# Reading an antibody interface on a death domain, one round at a time

The target is a death domain-containing protein from Ridgeia piscesae.

Target sequence: MAHAKTPTRGAASCSDVSPAREMFDNTFLIKFAQRNCLPTEQFQLAALLNMSSSTIDDITRDSKDAVIATFKILEKWVQSRRRKTNVTAMFDELATACVTIKRSDLVDFVRCGE

Starting antibody Fv, numbered sequentially along each chain: VH: EVQLVESGGGLVKPGGSLKLSCTASGFDFDYYHMSWVRQTPEKRLEWVAFIDPGGTIKYYPDTVKGRFTISRDNAENTLYLQMSSLKSEDTAIYYCARFTKWTLAYWGLGTTLTVSS VL: DIQMTQSPSSLSASLGGRVTITCKASQDIRRFLAWYQHKPGKGPRLLIDYASDLQPGIPSRFSGSGSGRDYSFSISNLEPEDVATYYCLQTGDGFSFGAGTKLELK

Predicted structure:
């Protein structure tokens, strides 16, 4: 089949095993952040993860670049969920946010760790 | 060092088609949003197209929507702009640009499209 | 869509002088405003990101400020190499350029 040579990134392989289902360590958060977010994507991501606009603005102003800002957003989110939510639910929450902002590469990363 | 090199510009008649290319080097191309921006003969800058790192989310202003398609080949570190139904108003210098931090931080030298009868 | 109003459209100033260019957004852009220098035959050169963050290698006589909808860009101690067209770009929601300001020396 002609379309079989262009597999959907990550979807077929992720149904089996995903490194992203283990835990939210700094290596995961940095690799997520290195995929870069636009200002609009970063704001939407943070809002979907339940941050106030003032908190988002403070992080953006105090960060040297978008990678650091995104990392701080994720770090703050992880801290807010610690001891309240299991890891699987956290990965589902983050993946859903990435679907909502239409970043399929981030969805693949969250689900597959690639 | 970051380098962006555009190519494929030329002279085209109204209604014609042309595909621009931008070859990227010196960075991990598939980590960055990319854009095409044009400078009109009136010296205005207009964004033309924007694409996410994965190549699935694309944005266009109404002036080119339906006529232009941005795409990328992450294996070849190349950004594309397929243009069709070209109009004289599309005459411009077309730049490839990389989004970094909060804005379009790295730009090529541009390639010129002239749409003329 | 966010509209950017850049003023003035052109400037003429003396060597060693100071000029100020403004950009006003149609809505709050949360300091996501950049300033570019553009010379014929070259790509635009990023001078300032995030309203006031001077880029590496850009002389400190270039500066930017502002918040909300109102942003300013200044060049002090003008030099011959500063002859160019200057643009603002907002990236807070979509992409919108100012119309440009052509700077000439007297």
């Amino acid at each position: 089949m002609a379309h079989a040579k262009t597999p959907t990134r990550g979807a077929a392989s992720c149904s089996d095993v995903s490194p992203a289902r283990e835990m939210f360590d700094n290596t995961f958060l940095i690799k997520f952040a290195q995929r870069n977010c636009l200002p609009t994507e970063q704001f939407q991501l943070a809002a979907l993860l339940n941050m106030s606009s003032s908190t988002i603005d403070d992080i953006t102003r105090d960060s040297k670049d978008a990678v650091i800002a995104t990392f701080k957003i994720l770090e703050k989110w992880v801290q807010s969920r610690r001891r309240k939510t299991n890891v699987t639910a956290m990965f589902d929450e983050l993946a859903t946010a990435c679907v909502t902002i239409k970043r399929s590469d981030l969805v693949d990363f969250v689900r597959c760790g690639e | 060092e970051v380098q962006l090199v555009e190519s494929g510009g030329g002279l085209v008649k109204p209604g014609g088609s042309l595909k621009l290319s931008c070859t990227a080097s010196g960075f991990d191309f598939d980590y960055y949003h990319m854009s095409w921006v044009r400078q009109t003969p009136e010296k205005r800058l207009e964004w033309v197209a924007f694409i996410d790192p994965g190549g699935t989310i694309k944005y266009y202003p109404d002036t080119v929507k339906g006529r232009f398609t941005i795409s990328r080949d992450n294996a070849e570190n190349t950004l594309y702009l397929q243009m069709s139904s070209l109009k004289s108003e599309d005459t411009a210098i077309y730049y490839c640009a990389r989004f970094t931090k909060w804005t379009l931080a790295y730009w090529g030298l541009g390639t010129t499209l002239t749409v003329s009868s | 869509d966010i509209q950017m109003t850049q003023s003035p459209s052109s400037l003429s100033a003396s060597l060693g002088g100071r000029v100020t260019i403004t950009c006003k957004a149609s809505q709050d852009i949360r300091r996501f405003l950049a300033w570019y220098q553009h010379k014929p035959g070259k790509g635009p050169r990023l001078l300032i990101d995030y309203a006031s963050d001077l880029q590496p290698g850009i002389p400190s006589r270039f500066s930017g400020s502002g918040s909300g909808r109102d942003y300013s860009f200044s060049i002090s101690n003008l030099e011959p190499e500063d002859v160019a067209t200057y643009y603002c770009l907002q990236t807070g929601d979509g992409f919108s350029f100012g119309a440009g300001t052509k700077l000439e020396l007297k």

The structures and binding outcomes described here all come from computer prediction, not from laboratory measurement.

## VH F99W with VL F32L

Should VH F99W combined with VL F32L be considered a gain-of-binding variant? No, it is predicted to lose binding, and by a wide margin. In the parent, VH F99 in CDR-H3 lies against target L38 and P39, while VL F32 in CDR-L1 covers P39 and T60. With W99 and L32 in place, the model finds no placement it trusts, so there are no new contacts to read. One inference is that L32, lacking an aromatic ring, covers P39 less well, but the pair was changed together and the blame can't be divided. The starting design remains the parent.

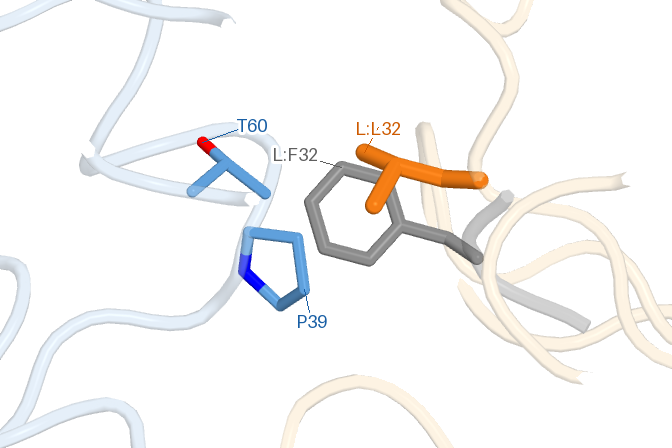
VL F32L beside target residues P39 and T60, with the old side chain in gray, the new one in orange and the target in blue. Here and below, any dashes link polar atoms that lie close in one sampled model; the text goes by what most predictions agree on, which may be fewer bonds.

## VH Y31D with VH W102F

How is binding affected by VH Y31D plus VH W102F? Negatively, and the predicted loss is large. Y31, in CDR-H1, rests on target Q34 and its backbone hydrogen-bonds to N36. W102, in CDR-H3, has a much wider footprint: Q42, T60, D65, A66 and A69. The variant gets no reliable docked position. F102 is still aromatic but smaller than tryptophan, so lost coverage may contribute; the effect of D31 can't be separated from it here. The parent is unchanged.

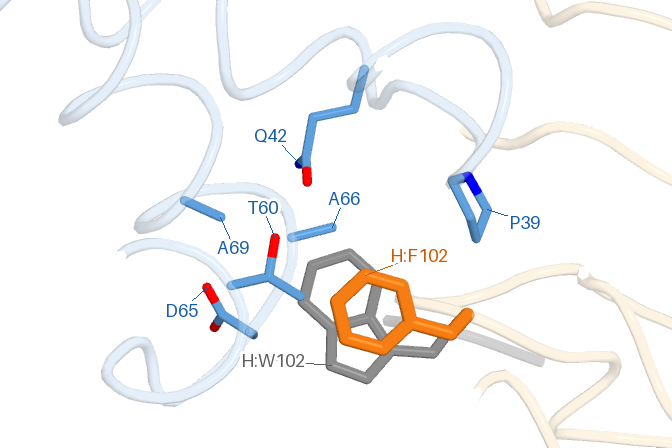
VH W102F laid onto the earlier design's pose, near target residues P39, Q42, T60, D65, A66 and A69.

## VH W102T with VL G92H

Could VH W102T together with VL G92H weaken the interaction with the target? Yes, the prediction is that it weakens it severely. The parent's W102 spreads over Q42, T60, D65, A66 and A69, and VL G92, in CDR-L3, makes a backbone hydrogen bond to T40. The model can't settle on where the new T102 and H92 would go. Threonine is far smaller than tryptophan and has no ring, so it probably leaves much of that surface uncovered. Whether H92 adds to the damage is unknown. Neither substitution is kept.

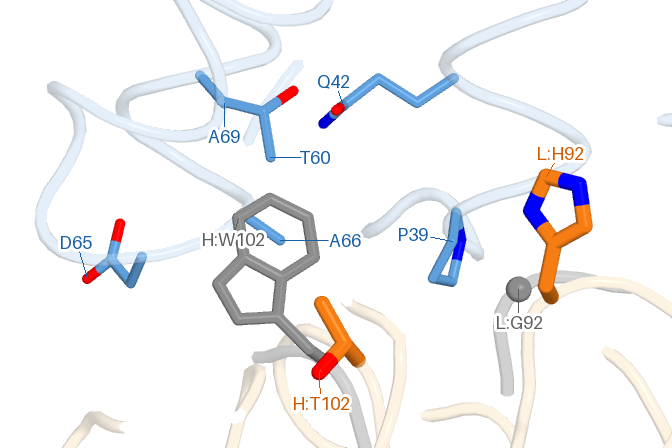
VH W102T and VL G92H laid onto the earlier design's pose, with target residues P39, Q42, T60, D65, A66 and A69.

## VH W102K with VL G92T

What does VH W102K with VL G92T do to binding? It weakens binding, again by a large predicted amount. The same two positions are involved: the broad tryptophan contact in CDR-H3 and the glycine whose backbone reaches T40. No dependable arrangement emerges for the variant. K102 brings a positive charge that could suit nearby D65, but a flexible chain is a poor substitute for a wide aromatic surface, which is a plausible reason for the loss. T92 changes at the same time, so this stays an inference. The parent carries on as before.

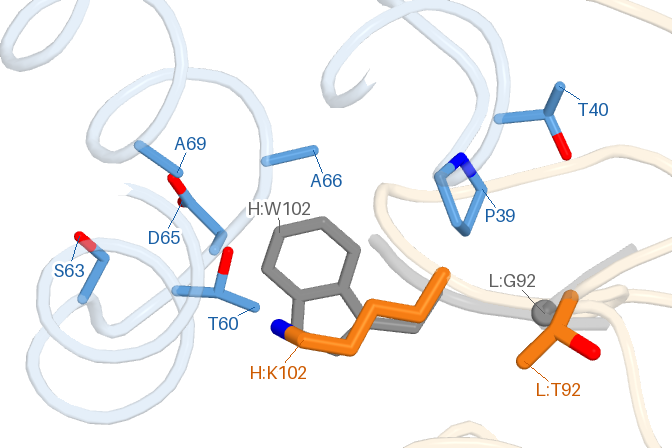
VH W102K and VL G92T laid onto the earlier design's pose, near target residues P39, T40, T60, S63, D65, A66 and A69.

## VH K101V with VL R30M and VL G92Y

Should VH K101V, VL R30M and VL G92Y together be considered a gain-of-binding variant? No, the trio is predicted to lose binding heavily. In the parent, K101 in CDR-H3 sits against D65. R30 in CDR-L1 lies on F43 and forms a salt bridge with D57, and G92 offers its backbone to T40. The model gives no trustworthy contacts for the replacements. V101 and M30 both discard positive charges that face acidic target residues, which may well cost binding, though Y92 could also matter. All three substitutions are dropped.

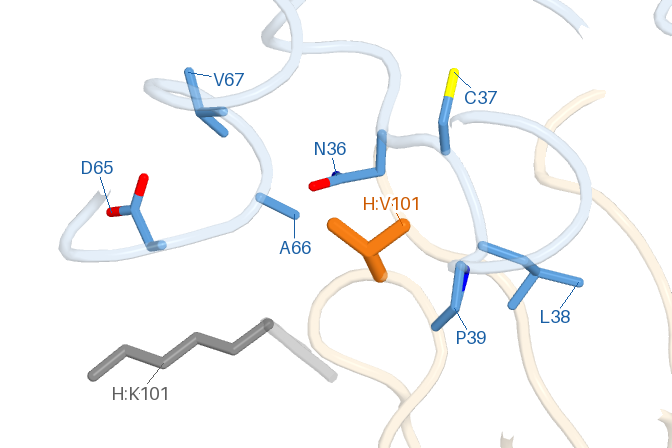
VH K101V laid onto the earlier design's pose, with target residues N36, C37, L38, P39, D65, A66 and V67.

## VH Y32S with VL T91I and VL G94S

How is binding affected by VH Y32S, VL T91I and VL G94S? Negatively, with a large predicted drop. Y32, in CDR-H1, contacts N36 through a sizeable aromatic side chain. The two CDR-L3 residues do little in the parent: T91 only grazes P39, and G94 only grazes T40. The variant's pose is too uncertain to interpret. Losing the tyrosine ring is the most visible change in contact, so it is a reasonable suspect, but this round doesn't isolate it. The parent stands.

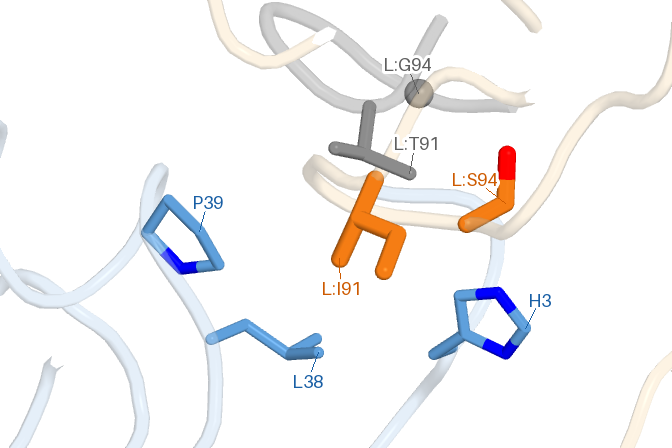
VL T91I and VL G94S, with target residues H3, L38 and P39.

## VH Y31D with VH T56N and VL G92W

Could VH Y31D, VH T56N and VL G92W weaken the interaction with the target? Yes, a severe weakening is predicted. The parent's Y31 touches Q34 and bonds to N36 through its backbone, T56 in CDR-H2 hydrogen-bonds to S104, and G92 hydrogen-bonds to T40 through its backbone. Once more, the replacements have no convincing placement. W92 puts a very bulky side chain where there was none, so crowding is a possible cause. N56 is polar like threonine, and the contacts don't show which substitution matters most. Nothing is carried forward.

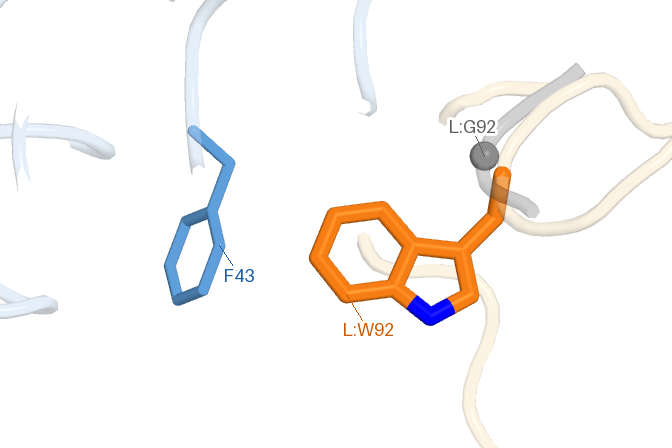
VL G92W laid onto the earlier design's pose, with target residue F43.

## VH Y32P with VH G54R and VL R30W

What does the combination of VH Y32P, VH G54R and VL R30W do to binding? It weakens binding, and the predicted effect is large. Y32 contacts N36, G54 in CDR-H2 comes only marginally close to D105, and R30 pairs with D57 while resting on F43. The model offers no firm position for P32, R54 or W30. Tryptophan could still lie near F43, but it can't replace arginine's charge opposite D57; that may be part of the loss. The parent is still the starting design.

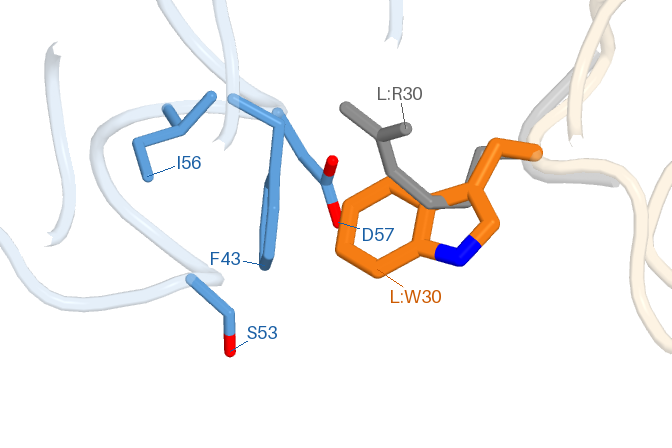
VL R30W laid onto the earlier design's pose, near target residues F43, S53, I56 and D57.

## VH Y31D with VH F50H

Should VH Y31D plus VH F50H be considered a gain-of-binding variant? Yes, it is predicted to gain binding, and clearly. D31 gives up the tyrosine's contact with Q34 but keeps the backbone hydrogen bond to N36. H50, in CDR-H2, still covers L38, as F50 did. Elsewhere, VH H33 gains a hydrogen bond to the backbone of N36, I57 reaches R103, and Y59 lies against E41. These added contacts may explain the gain, though the two substitutions can't be credited separately. Both are carried forward, and this design becomes the parent.

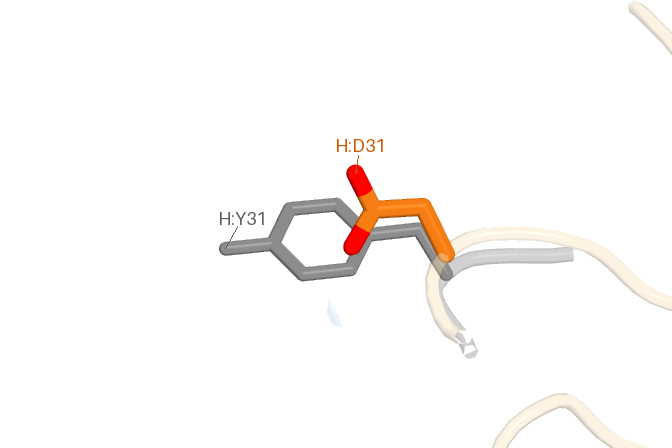
VH Y31D, with the old binder laid onto the new pose and no target residue close enough to be drawn.

## VL R30T with VL F32M and VL G92P

How is binding affected by VL R30T, F32M and G92P? Negatively, by a large predicted margin. In the new parent, R30 rests on F43, F32 covers P39 and T60, and G92 lies near P39 and T40 with little contact. The model can't place the altered light chain with any assurance. T30 is shorter and uncharged, and M32 has no aromatic ring, so both may give up useful contact. P92 is a third possible culprit. The parent keeps its original light chain.

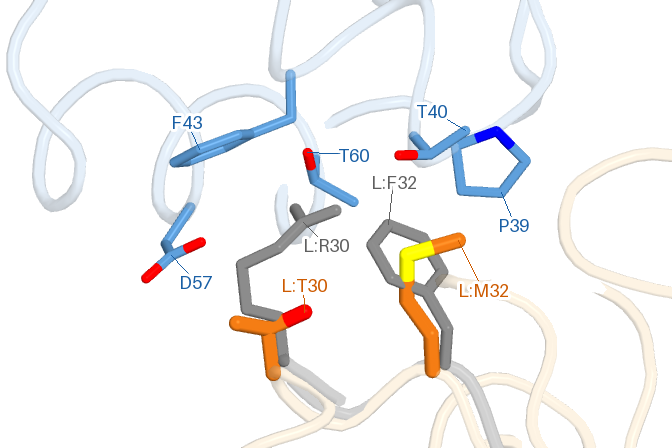
VL R30T and VL F32M laid onto the earlier design's pose, with target residues P39, T40, F43, D57 and T60.

## VH Y59F with VL R30M

Could VH Y59F with VL R30M weaken the interaction with the target? Yes, it likely weakens it a great deal. Y59, in CDR-H2, touches L38 and E41 and also hydrogen-bonds to E41; R30 contacts F43. Neither new side chain has a position worth interpreting. F59 keeps the ring but lacks the hydroxyl, so it can't make the tyrosine's side-chain hydrogen bond. That may hurt, but M30 also removes a charge, and the two effects remain tangled. Both substitutions are set aside.

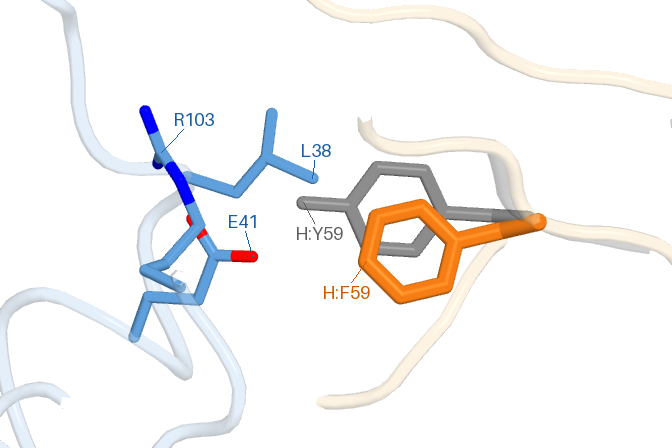
VH Y59F laid onto the earlier design's pose, near target residues L38, E41 and R103.

## VH I57W with VH K101W and VL G92S

What does VH I57W with VH K101W and VL G92S do to binding? It strengthens binding, a clear predicted gain. W57, in CDR-H2, covers L38, E41 and R103, where I57 touched only R103. K101 had lain against K64; W101 instead contacts D65, with backbone hydrogen bonds to D65 and A66. S92 hydrogen-bonds to T40 through its backbone.

There are trades too. D31 now touches Q34, and H33 moves its hydrogen bonds from the backbone of N36 to those of Q34 and R35, while Y59 loses its bond to E41. The larger aromatic surface at W57 plausibly helps, but the three substitutions share the credit. All are carried into the new parent.

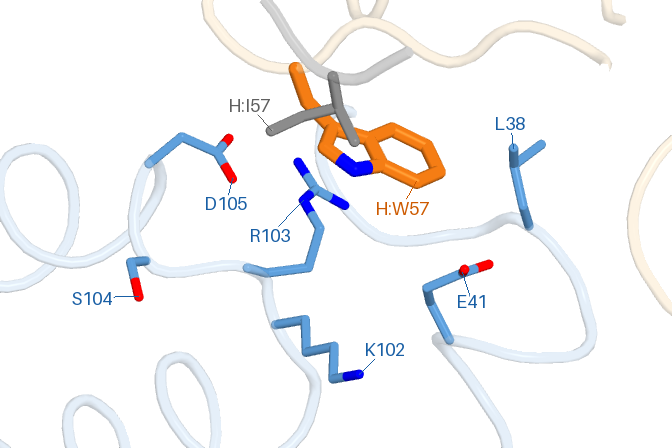
VH I57W, with target residues L38, E41, K102, R103, S104 and D105.

## VH P53E with VH G54A and VL Y50R

Should VH P53E, VH G54A and VL Y50R be considered a gain-of-binding variant? No, the combination is predicted to lose binding by a wide margin. P53 contacts Q34 and R35, G54 is only loosely near R35, and VL Y50 in CDR-L2 covers T60 and R61. The variant yields no pose that can be relied on. R50 would bring a positive charge towards R61, so repulsion is a fair inference. E53, by contrast, might have suited R35, so charge alone doesn't explain the whole result. The parent is retained.

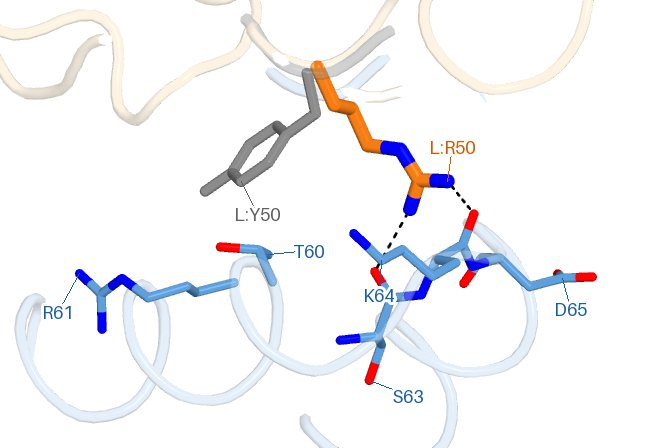
VL Y50R, with target residues T60, R61, S63, K64 and D65.

## VH W101N with VH W102L and VL R30H

How is binding affected by VH W101N, VH W102L and VL R30H? Negatively, with a large predicted loss. W101 contacts D65 and makes backbone bonds to D65 and A66. W102 now spans P39, Q42, T60, K64, D65, A66 and A69, and R30 pairs with D57 beside F43. The model has no settled position for the three replacements. N101 and L102 are both much smaller than tryptophan, so the CDR-H3 surface probably shrinks, although H30 may contribute. None of the three is adopted.

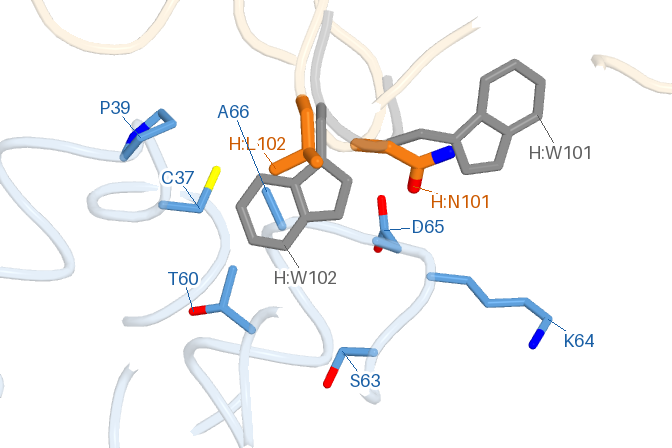
VH W102L and VH W101N laid onto the earlier design's pose, near target residues C37, P39, T60, S63, K64, D65 and A66.

## VL R30K with VL Y50G

Could VL R30K plus VL Y50G weaken the interaction with the target? Yes, the prediction is a severe weakening. R30 holds its salt bridge to D57 and its contact with F43, while Y50 covers T60 and R61. No credible arrangement is found for K30 and G50. Lysine keeps the positive charge, so lost charge is not an obvious explanation. G50 has no side chain to cover T60 and R61, which is the likelier weakness, but the round doesn't test it alone. The parent is unchanged.

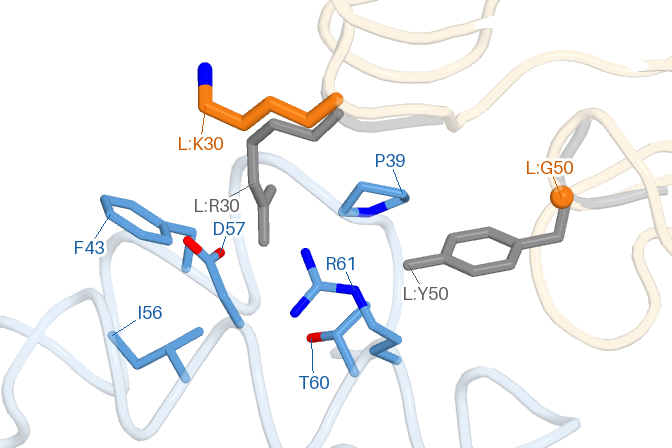
VL R30K and VL Y50G laid onto the earlier design's pose, with target residues P39, F43, I56, D57, T60 and R61.

## The resulting design

The best design carries VH Y31D, F50H, I57W and K101W, with VL G92S. It is predicted to bind far better than the starting design.

Final sequence: VH: EVQLVESGGGLVKPGGSLKLSCTASGFDFDDYHMSWVRQTPEKRLEWVAHIDPGGTWKYYPDTVKGRFTISRDNAENTLYLQMSSLKSEDTAIYYCARFTWWTLAYWGLGTTLTVSS VL: DIQMTQSPSSLSASLGGRVTITCKASQDIRRFLAWYQHKPGKGPRLLIDYASDLQPGIPSRFSGSGSGRDYSFSISNLEPEDVATYYCLQTSDGFSFGAGTKLELK

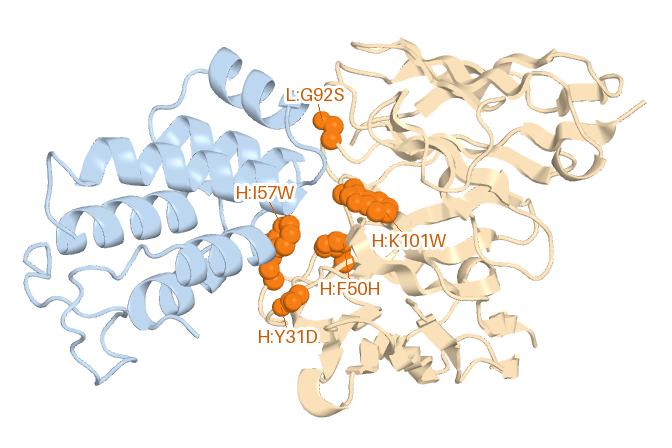
The whole final complex, with the target in pale blue, the binder in pale orange and the side chains that differ from the start as orange spheres.

## What this target wants from a binder

The predictions favor a broad aromatic anchor at VH 102, over T60, D65, A66 and A69. Phenylalanine, threonine, lysine and leucine all appear there in losing combinations, so tryptophan is the safest choice, though none was tested alone. At VH 57 and VH 101, tryptophan belongs to a winning trio.

The light chain favors arginine at 30, facing D57 and F43, and aromatic residues at 32 and 50, over P39, T60 and R61. Every replacement tried at these positions comes in a losing combination. Even lysine at 30 does, although its partner Y50G may be to blame.

At VH 31, aspartate is acceptable in the right company: it appears in two losing combinations but also in the winning pair with H50, and in the final model it forms a salt bridge with target K31. At VL 92, a small serine works within a winning trio, while histidine, threonine, tyrosine, tryptophan and proline all sit in losing ones. The backbone link to T40 seems worth protecting.

What the predictions advise against is shrinking the large aromatic contacts, giving up the charge opposite D57, or adding positive charge beside R61. Each warning rests on combined substitutions, so single changes would be the natural way to test it.